User: A loop histidine offers a hydrogen bond amid the aromatic side chains of my target site, on chloroplastic pyridoxal reductase (PLR1) from Arabidopsis thaliana.

Target: CSNNTSNITTFKPLKLPLFWPWQKVKMGPLSVSPMGFGTWAWGNQLLWGYQTSMDDQLQQAFELALENGINLFDTADSYGTGRLNGQSERLLGKFIKESQGLKGKQNEVVVATKFAAYPWRLTSGQFVNACRASLDRLQIDQLGIGQLHWSTASYAPLQELVLWDGLVQMYEKGLVRAVGVSNYGPQQLVKIHDYLKTRGVPLCSAQVQFSLLSMGKEQLEIKSICDELGIRLISYSPLGLGMLTGKYSSSKLPTGPRSLLFRQILPGLEPLLLALSEIAKKRGKTMPQVAINWCICKGTVPIPGIKSVRHVEDNLGALGWKLTNDEQLQLEYAAKESPKSMIQNIFQTR

Starting minibinder: MKIRVEIRVESDDPEVLYYIALLIKWLVEEISKKYGVKVEVEIEERDGELRIRVEIEGDNPEALEKALEELEFRIWYLALELGVEVEIRIERE

Modelled complex:
């Protein structure tokens, strides 16, 4: 539309891309929705209360995400506790196979999984076999993204080179369309990028805890390096395990192990929670939708969890609109004024 | 003041038990440094179950509680990352 329209009421040009699910973003050779979903809760009895009786609702939630244009789903070979180890991958594979909306289109789903850096994975062949085991549980022939779940640089640096070679082999054998890493700090991220580049393998994604509760200097440095090197940042725990939802307060804690962390952190978050609440009210959105939208505004791809149909419905409302720059600065200022932040994953390196 | 934490880990794979024991030892040492508390770790293995007893001791009650809360949360988090079952019991003295 030409700029000669003088009235503010009709056919205004859109100022910027809105984060609609069909407005895919680049992740190496992949095109992914601006938000994905994580499957950490699938098989997780201890923190998230998973029971097999929930599988039908999880399947419905998965289908709702697909119907609304989400194509990125993140899992890991270690997800599922005890006898349910690997259950997250098994459920995701089942839901993909059984999906009516994906008939003839299963390859349009980008499955991202992670391979644990267990100490018995000591050869590149063993790491490749972990990928093959994931493909078997998922019942697919190729992953969208194969990710090293954490770096061993802090305690077994020689193992890490072997695991990096395993990622190279996964890529060269066509088992994955792209490779990524999780929980890599700034120094180690540059090192693996350079290592893979000399072997003709692009590092397409880095996954770290990134949110209004996890945006300190180190996390911002990781983001900056990703931008410079053409690596897409995937934000895990974009809602701070629920702290940014507005559901809890210092006087209303969740049950279970999360209460321990919430007790330490929530008392200092009132400025941030108020800023989230004010913006949410002003925009006709929920606090989770604002927090997730912020992650998208920062150029990351957040992966909130799938726990129910209701949660997916709410999280999808983070799409299709964009926080203004002033709203983003307001949230960031409030976050910096809070005295506490999320505890980083113990595996995150320098 | 002392807090005793007993952590039970179950796995059919003895290498997993060894690995998580090492990670918990490392974690306990990091928490000791972070909060300025003394720690003692005792490990007992029995038929696919690992029992780890951690005593946390210090003069500042607030630091002790923060150390305990972070330790307990991080143990849960490790268990989920590694796909193992854990049980945590806490005794305060």
């Amino acid at each position: 539309c030409s700029n000669n329209t003088s009235n503010i009421t009709t056919f205004k040009p859109l100022k910027l891309p809105l984060f609609w699910p069909w407005q895919k973003v680049k992740m190496g050779p992949l095109s992914v929705s601006p938000m994905g979903f994580g499957t950490w809760a699938w098989g997780n009895q201890l923190l998230w209360g998973y029971q097999t009786s929930m599988d039908d609702q999880l399947q419905q939630a998965f289908e709702l995400a697909l119907e609304n244009g989400i194509n990125l789903f993140d899992t890991a070979d270690s997800y599922g506790t005890g006898r349910l180890n690997g259950q997250s991958e098994r459920l995701l594979g089942k839901f993909i196979k059984e999906s009516q909306g994906l008939k003839g289109k299963q390859n349009e789903v980008v499955v991202a999984t992670k391979f644990a850096a267990y100490p018995w994975r000591l050869t590149s062949g063993q790491f490749v076999n972990a990928c093959r085991a994931s493909l078997d549980r998922l019942q697919i022939d190729q992953l969208g993204i194969g990710q090293l779940h954490w770096s061993t640089a802090s305690y077994a640096p020689l193992q890490e080179l072997v695991l990096w070679d395993g990622l190279v082999q996964m890529y060269e054998k066509g088992l994955v369309r792209a490779v990524g890493v999780s929980n890599y700090g700034p120094q180690q991220l540059v090192k693996i990028h350079d290592y893979l580049k000399t072997r003709g393998v692009p590092l397409c994604s880095a996954q770290v805890q990134f949110s209004l509760l996890s945006m300190g200097k180190e996390q911002l440095e990781i983001k900056s390096i990703c931008d410079e090197l053409g690596i897409r940042l995937i934000s895990y725990s974009p809602l701070g395990l629920g702290m940014l939802t507005g559901k809890y307060s210092s006087s209303k804690l969740p049950t279970g192990p999360r209460s321990l962390l919430f007790r330490q952190i929530l008392p200092g978050l009132e400025p941030l929670l108020l800023a989230l609440s004010e913006i949410a009210k002003k925009r006709g959105k929920t606090m989770p939708q604002v927090a997730i939208n912020w992650c998208i505004c920062k150029g990351t791809v957040p992966i909130p969890g799938i726990k129910s149909v209701r949660h997916v419905e709410d999280n999808l409302g983070a799409l299709g609109w964009k926080l203004t720059n002033d709203e983003q600065l307001q949230l960031e200022y409030a976050a910096k004024e809070s005295p506490k932040s999320m505890i980083q994953n113990i595996f995150q390196t320098r | 003041m002392k807090i005793r934490v007993e952590i039970r880990v179950e796995s059919d794979d003895p290498e997993v038990l060894y690995y998580i024991a090492l990670l918990i030892k490392w974690l306990v040492e990091e928490i000791s440094k972070k909060y300025g508390v003394k720690v003692e770790v005792e490990i007992e293995e029995r038929d696919g179950e690992l029992r780890i007893r951690v005593e946390i001791e210090g003069d500042n009650p607030e630091a002790l509680e923060k150390a305990l809360e972070e330790l307990e949360f991080r143990i849960w988090y490790l268990a989920l990352e590694l796909g193992v079952e854990v049980e945590i019991r806490i005794e305060r003295e």

How do they meet?

Reply: That histidine, target His149, hydrogen-bonds to Glu81 on the binder's second helix, which supplies most of the interface. The first helix leans on aromatic target loops. All structures and outcomes here are computed and would take experiments to confirm. Each binder mutant is compared with the baseline, the best design so far.

User: What does Val16Ile+Phe73Tyr+Val84Thr do?

Reply: Val16 contacts target Trp120, Phe73 meets target Leu241 and Leu261, and loop residue Val84 grazes the target. The modelled interaction gets weaker. No reliable pose emerges, so contacts cannot explain why.

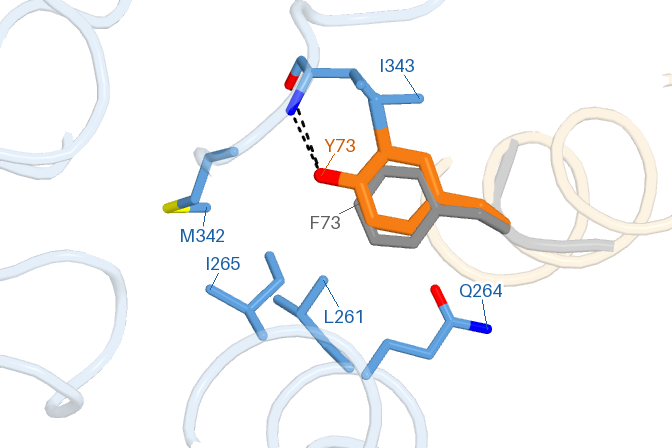
Phe73Tyr near target Leu261 and Ile265, with the old side chain gray, the new one orange and target residues blue. Throughout, dashed lines are the polar contacts of just the one model drawn; the discussion ignores those that don't recur across predictions.

User: And Tyr18Glu+Glu72Leu+Trp76Met+Val84Ala?

Reply: On the second helix, Glu72 touches target Leu260, and Trp76 target Leu46 and Pro257; Tyr18 and Val84 make little contact. The modelled interface improves greatly, making this the baseline. The pose shifts, with Leu72 against target Leu260 and Leu261, and Met76 against Pro257 and Leu261. Leucine probably suits this greasy helix better than a carboxylate, though no edit is isolated.

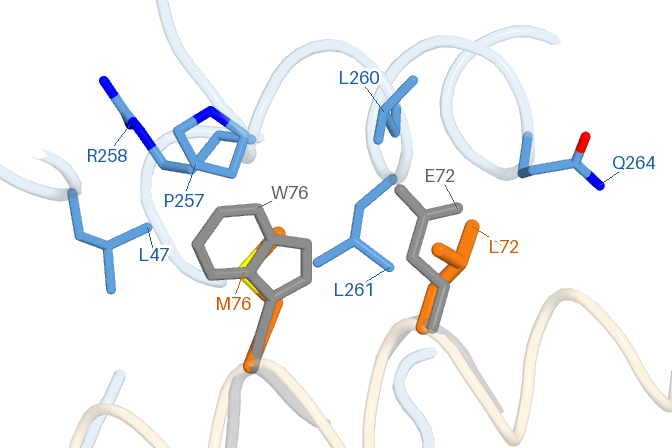
Trp76Met and Glu72Leu beside target Pro257, Leu260 and Leu261.

User: What about Glu18Arg+Leu23Ile?

Reply: On the first helix, Glu18 has no steady partner and Leu23 rests on target Phe347. This is probably a poorer predicted binder. Ile23 keeps that contact and Arg18 finds none, while binder Met76 loses target Leu261. The cause is unclear.

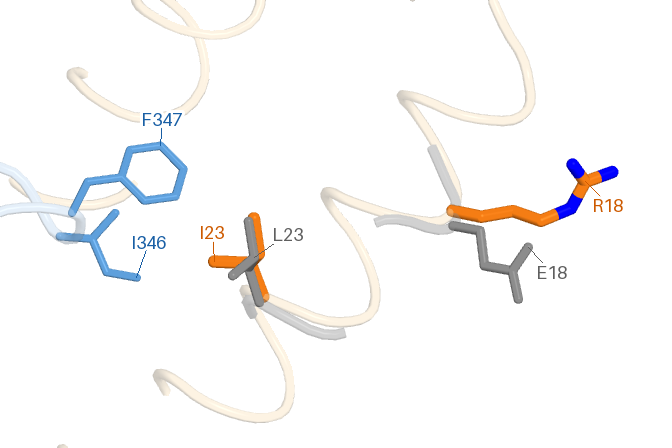
Leu23Ile and Glu18Arg, with target Ile346 and Phe347.

User: How does Glu18Arg+Leu80Trp fare?

Reply: Glu18 is unengaged, while Leu80, on the second helix, lies against target Trp40 and Leu47. The predicted effect is negative. Trp80 keeps both partners, but binder Glu69 and Tyr77 lose some packing. The bulky ring may nudge the helix, although Arg18 could share the blame.

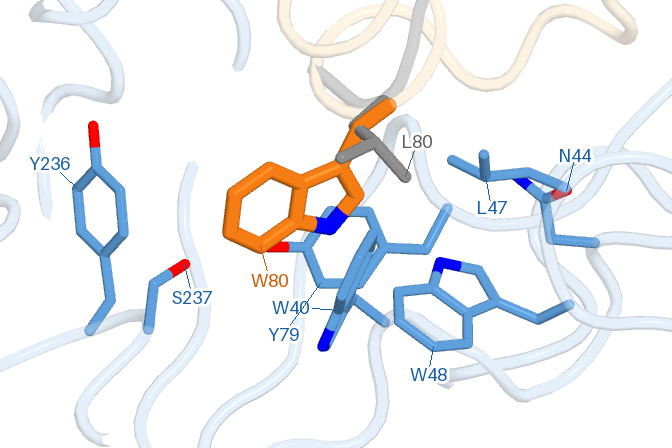
Leu80Trp among target Trp40, Leu47 and Trp48.

User: What happens with Glu15Arg+Ala84Ser?

Reply: First-helix Glu15 touches target Trp120, and Ala84 brushes target Thr81. The modelled interaction gets stronger, and both edits are kept. Their partners stay the same. Arginine may suit the electron-rich indole better than glutamate, but its effect cannot be separated from serine's.

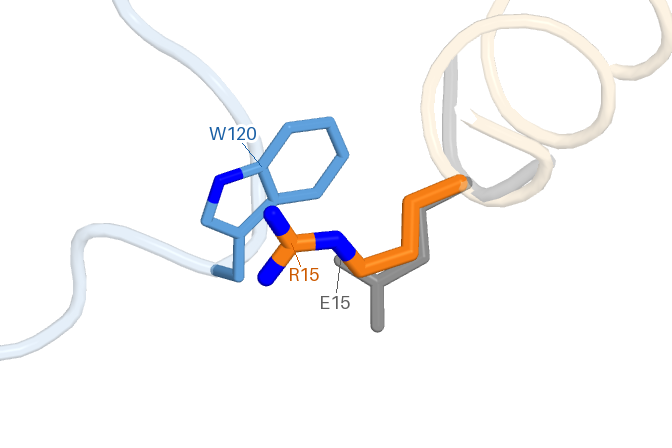
Glu15Arg beside target Trp120.

User: And Tyr19Phe+Leu80Ile?

Reply: First-helix Tyr19 nestles against target Tyr118, Pro119 and Trp150, hydrogen-bonding to Trp150 and Tyr155. Binder Leu80 contacts target Trp40, Leu47 and Trp48. The predicted effect is neutral, so the baseline stands. Phe19 trades the hydrogen bonds for packing with target Tyr155 and Phe347, while Ile80 loses Trp40. Gains and losses may cancel.

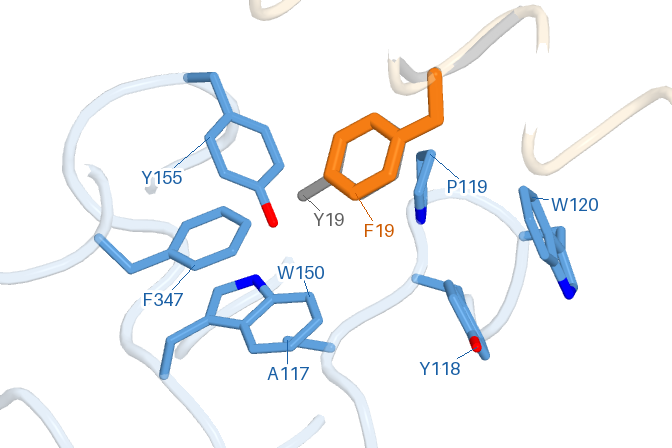
Tyr19Phe among target Tyr118, Trp150 and Tyr155.

User: What about Glu85Asp alone?

Reply: Strand residue Glu85 hydrogen-bonds to target Thr81 and the backbone of Gln45 and Leu46. The modelled interaction is about unchanged, and the edit is left out. Asp85 still bonds to Leu46 and Thr81, suggesting a shorter acid suffices.

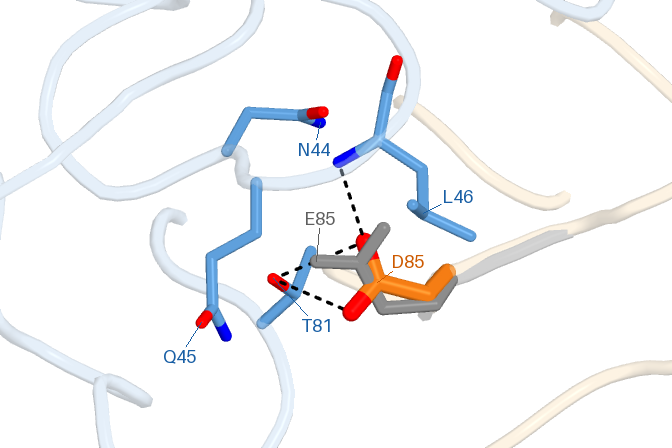
Glu85Asp with target Gln45, Leu46 and Thr81.

User: And Phe73Trp?

Reply: Second-helix Phe73 now sits among target Leu261, Ile265, Met342 and Ile343. The mutant is slightly inferior by the score. Trp73 also reaches target Met243, but binder Glu65, Tyr77 and Glu85 lose contacts, perhaps the price of accommodating a larger ring.

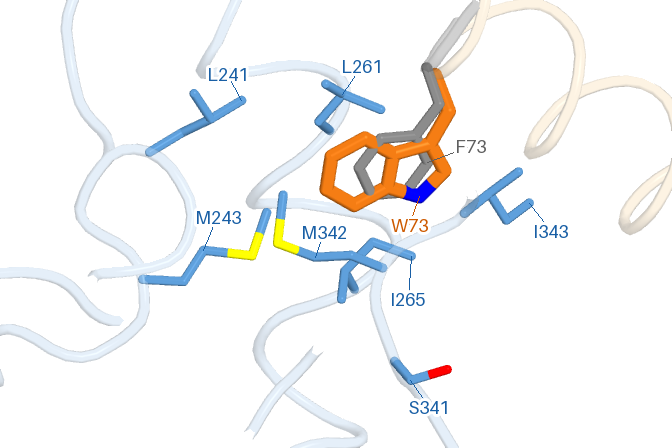
Phe73Trp among target Met243, Leu261 and Met342.

User: What does Leu22Met+Leu80Ile+Glu85Asp do?

Reply: First-helix Leu22 has no steady partner; Leu80 meets target Trp40, Leu47 and Trp48, and Glu85 holds target Gln45, Leu46 and Thr81. This is a slightly better predicted binder and becomes the baseline. Met22 reaches target Tyr155, while Ile80 gives up Trp48 and its backbone bond to Trp40, and Asp85 releases Gln45. Flexible methionine meeting an aromatic ring may help, though it is not tested alone.

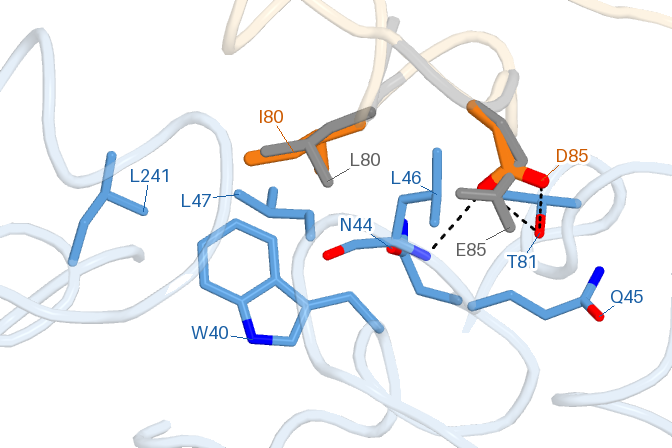
Glu85Asp and Leu80Ile near target Trp40, Leu46, Leu47 and Thr81.

User: How about Leu27Met+Ser32Ala?

Reply: On the first helix, Leu27 touches target Ile346 and Ser32 has no lasting contact. The score hardly moves, so neither edit is retained. Met27 meets the same isoleucine and Ala32 stays unengaged, apparently an even exchange.

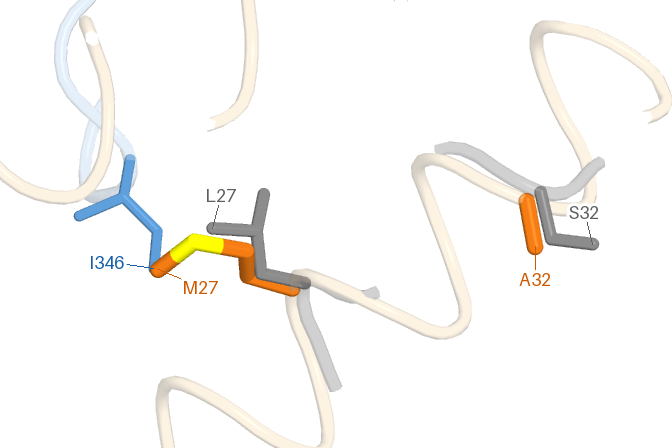
Leu27Met and Ser32Ala, with target Ile346.

User: And Arg15Leu+Asp85Thr?

Reply: Arg15 lies on target Trp120, and Asp85 hydrogen-bonds to target Thr81 and the Leu46 backbone. The modelled interface deteriorates sharply. Both replacements keep their packing, but Thr85 makes neither bond. Losing the carboxylate, the cation beside the indole, or both could be responsible.

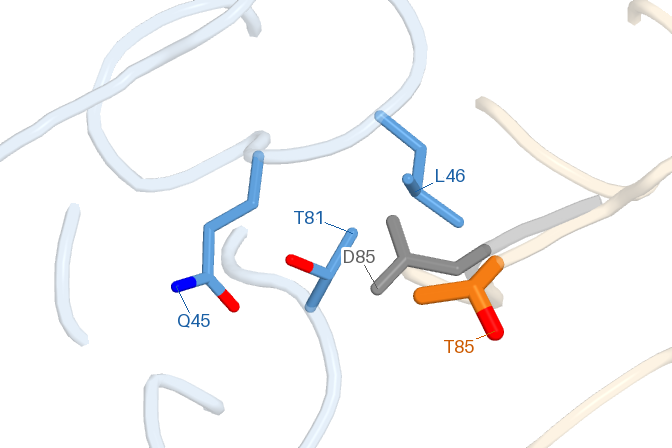
Asp85Thr beside target Gln45, Leu46 and Thr81.

User: What comes of Val16Leu+Tyr19Phe+Met76Leu?

Reply: Val16 touches target Trp120, Tyr19 bonds to target Trp150 and Tyr155, and Met76 meets target Leu47 and Pro257. Predicted binding is much the same, and the baseline stays. Leu16 adds target Tyr118, Phe19 swaps its hydrogen bonds for contact with Phe347, and Leu76 exchanges Leu47 for Leu261. These patches seem to tolerate similar hydrophobic shapes.

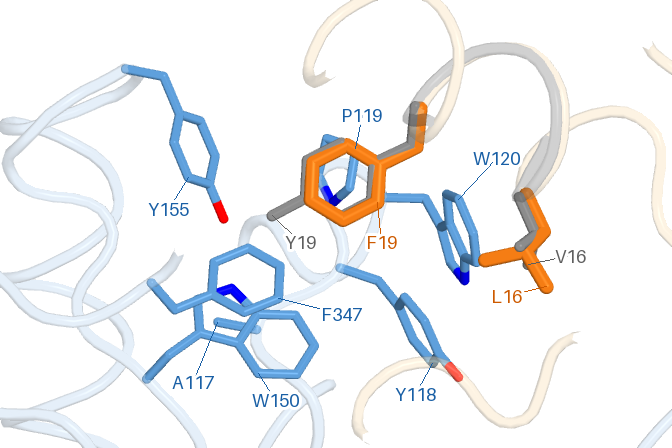
Tyr19Phe and Val16Leu near target Tyr118, Trp120 and Trp150.

User: And Tyr19Phe+Val86Ile?

Reply: Tyr19 has those same bonds, and strand residue Val86 skims target Leu46 and Pro257. The predicted effect is negligible, and neither edit is kept. Ile86 remains peripheral, while Phe19 again adds target Phe347, suggesting that ring packing can offset the missing hydroxyl.

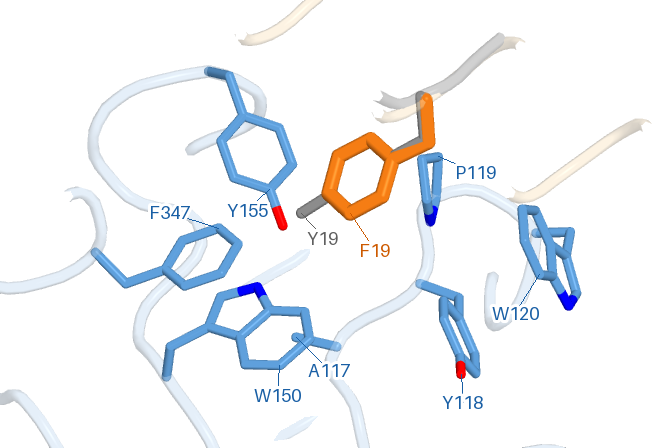
Tyr19Phe with target Trp150, Tyr155 and Phe347.

User: What about Glu70Met+Ser84Ala?

Reply: Second-helix Glu70 rests against target Ile343, and Ser84 grazes target Thr81. This mutant is slightly superior by the score and becomes the baseline. Both positions keep their partners; binder Glu87 gains target Leu46, while binder Leu27 loses Ile346. Methionine plausibly suits a nonpolar neighbour better, but either edit could contribute.

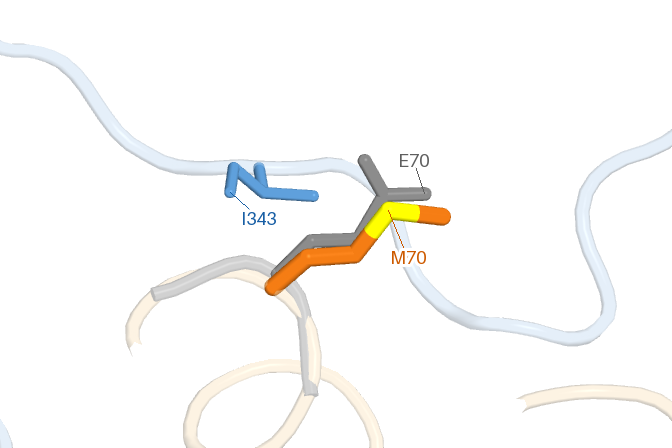
Glu70Met beside target Ile343.

User: How does Glu87Tyr fare?

Reply: Strand residue Glu87 leans on target Leu46. The modelled interaction gets weaker. Tyr87 finds no steady partner, the pose shifts, and binder Asp12 and Glu65 lose hydrogen bonds. New contacts elsewhere apparently fail to compensate.

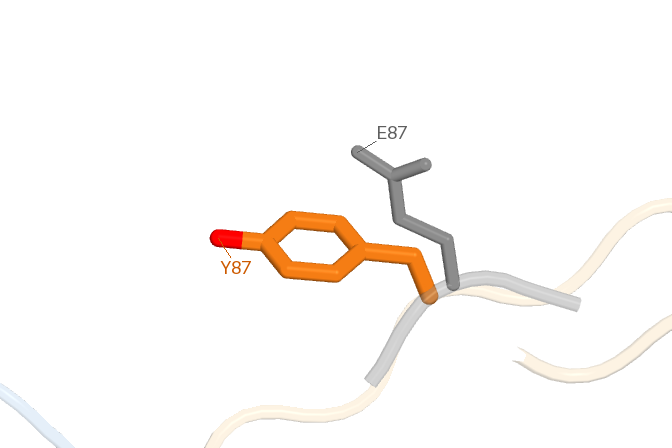
Glu87Tyr, with the old binder laid onto the new pose and no target residue near enough to draw.

User: And Glu69Met+Gly83Ile?

Reply: Second-helix Glu69 touches target Gln264 and Ile265 and forms a salt bridge with Lys340. Binder Gly83, in a loop, skims the target loop around Gly80. The predicted effect is strongly negative. Met69 loses Lys340, while Ile83 presses against target Tyr79, Gly80 and Thr81. The lost charge pair, crowding where glycine fitted, or both may explain it.

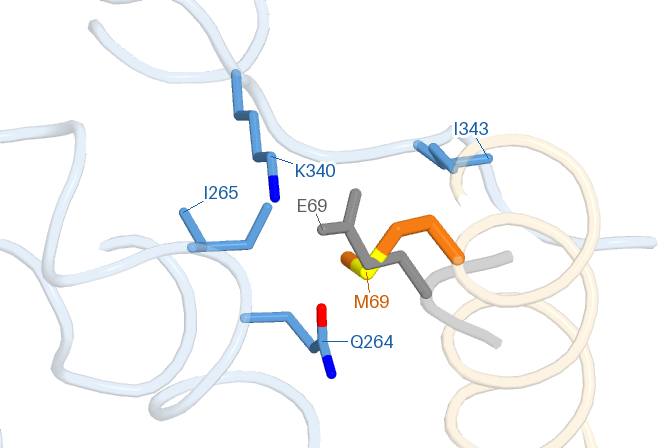
Glu69Met near target Gln264, Ile265 and Lys340.

User: Which design is best overall, and what does this target want?

Reply: The best carries Glu15Arg+Tyr18Glu+Leu22Met+Glu70Met+Glu72Leu+Trp76Met+Leu80Ile+Val84Ala+Glu85Asp. It is a far better predicted binder than the start, with a confidently modelled interface.

Its sequence: MKIRVEIRVESDDPRVLEYIAMLIKWLVEEISKKYGVKVEVEIEERDGELRIRVEIEGDNPEALEKALEMLLFRIMYLAIELGADVEIRIERE

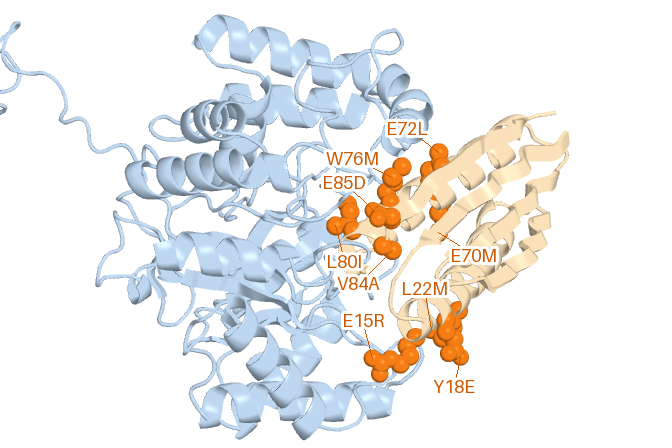
The whole final complex, with the target pale blue, the binder pale orange and side chains that differ from the start as orange spheres.

The predictions favor a largely hydrophobic face on the binder's second helix. Leu72, Phe73 and Met76 cover the target stretch from Pro257 to Ile265, Met70 meets target Ile343, and Ile80 meets target Trp40 and Leu47. Polar contacts accompany them: binder Glu69 pairs with target Lys340, Tyr77 bonds to target Gln209 and Ser237, and Glu81 to target His149, Asn183 and Asn345, although no mutant tests Tyr77 or Glu81.

Elsewhere on the binder, they favor arginine at 15 beside target Trp120, tyrosine or phenylalanine at 19, and either acid at 85 to hydrogen-bond with the target's loops. They disfavor tyrosine at 87 and, mildly, tryptophan at 73. With less certainty, since these edits come in combinations, they also argue against bulk at 80 or 83 and against removing the charges at 15, 69 and 85.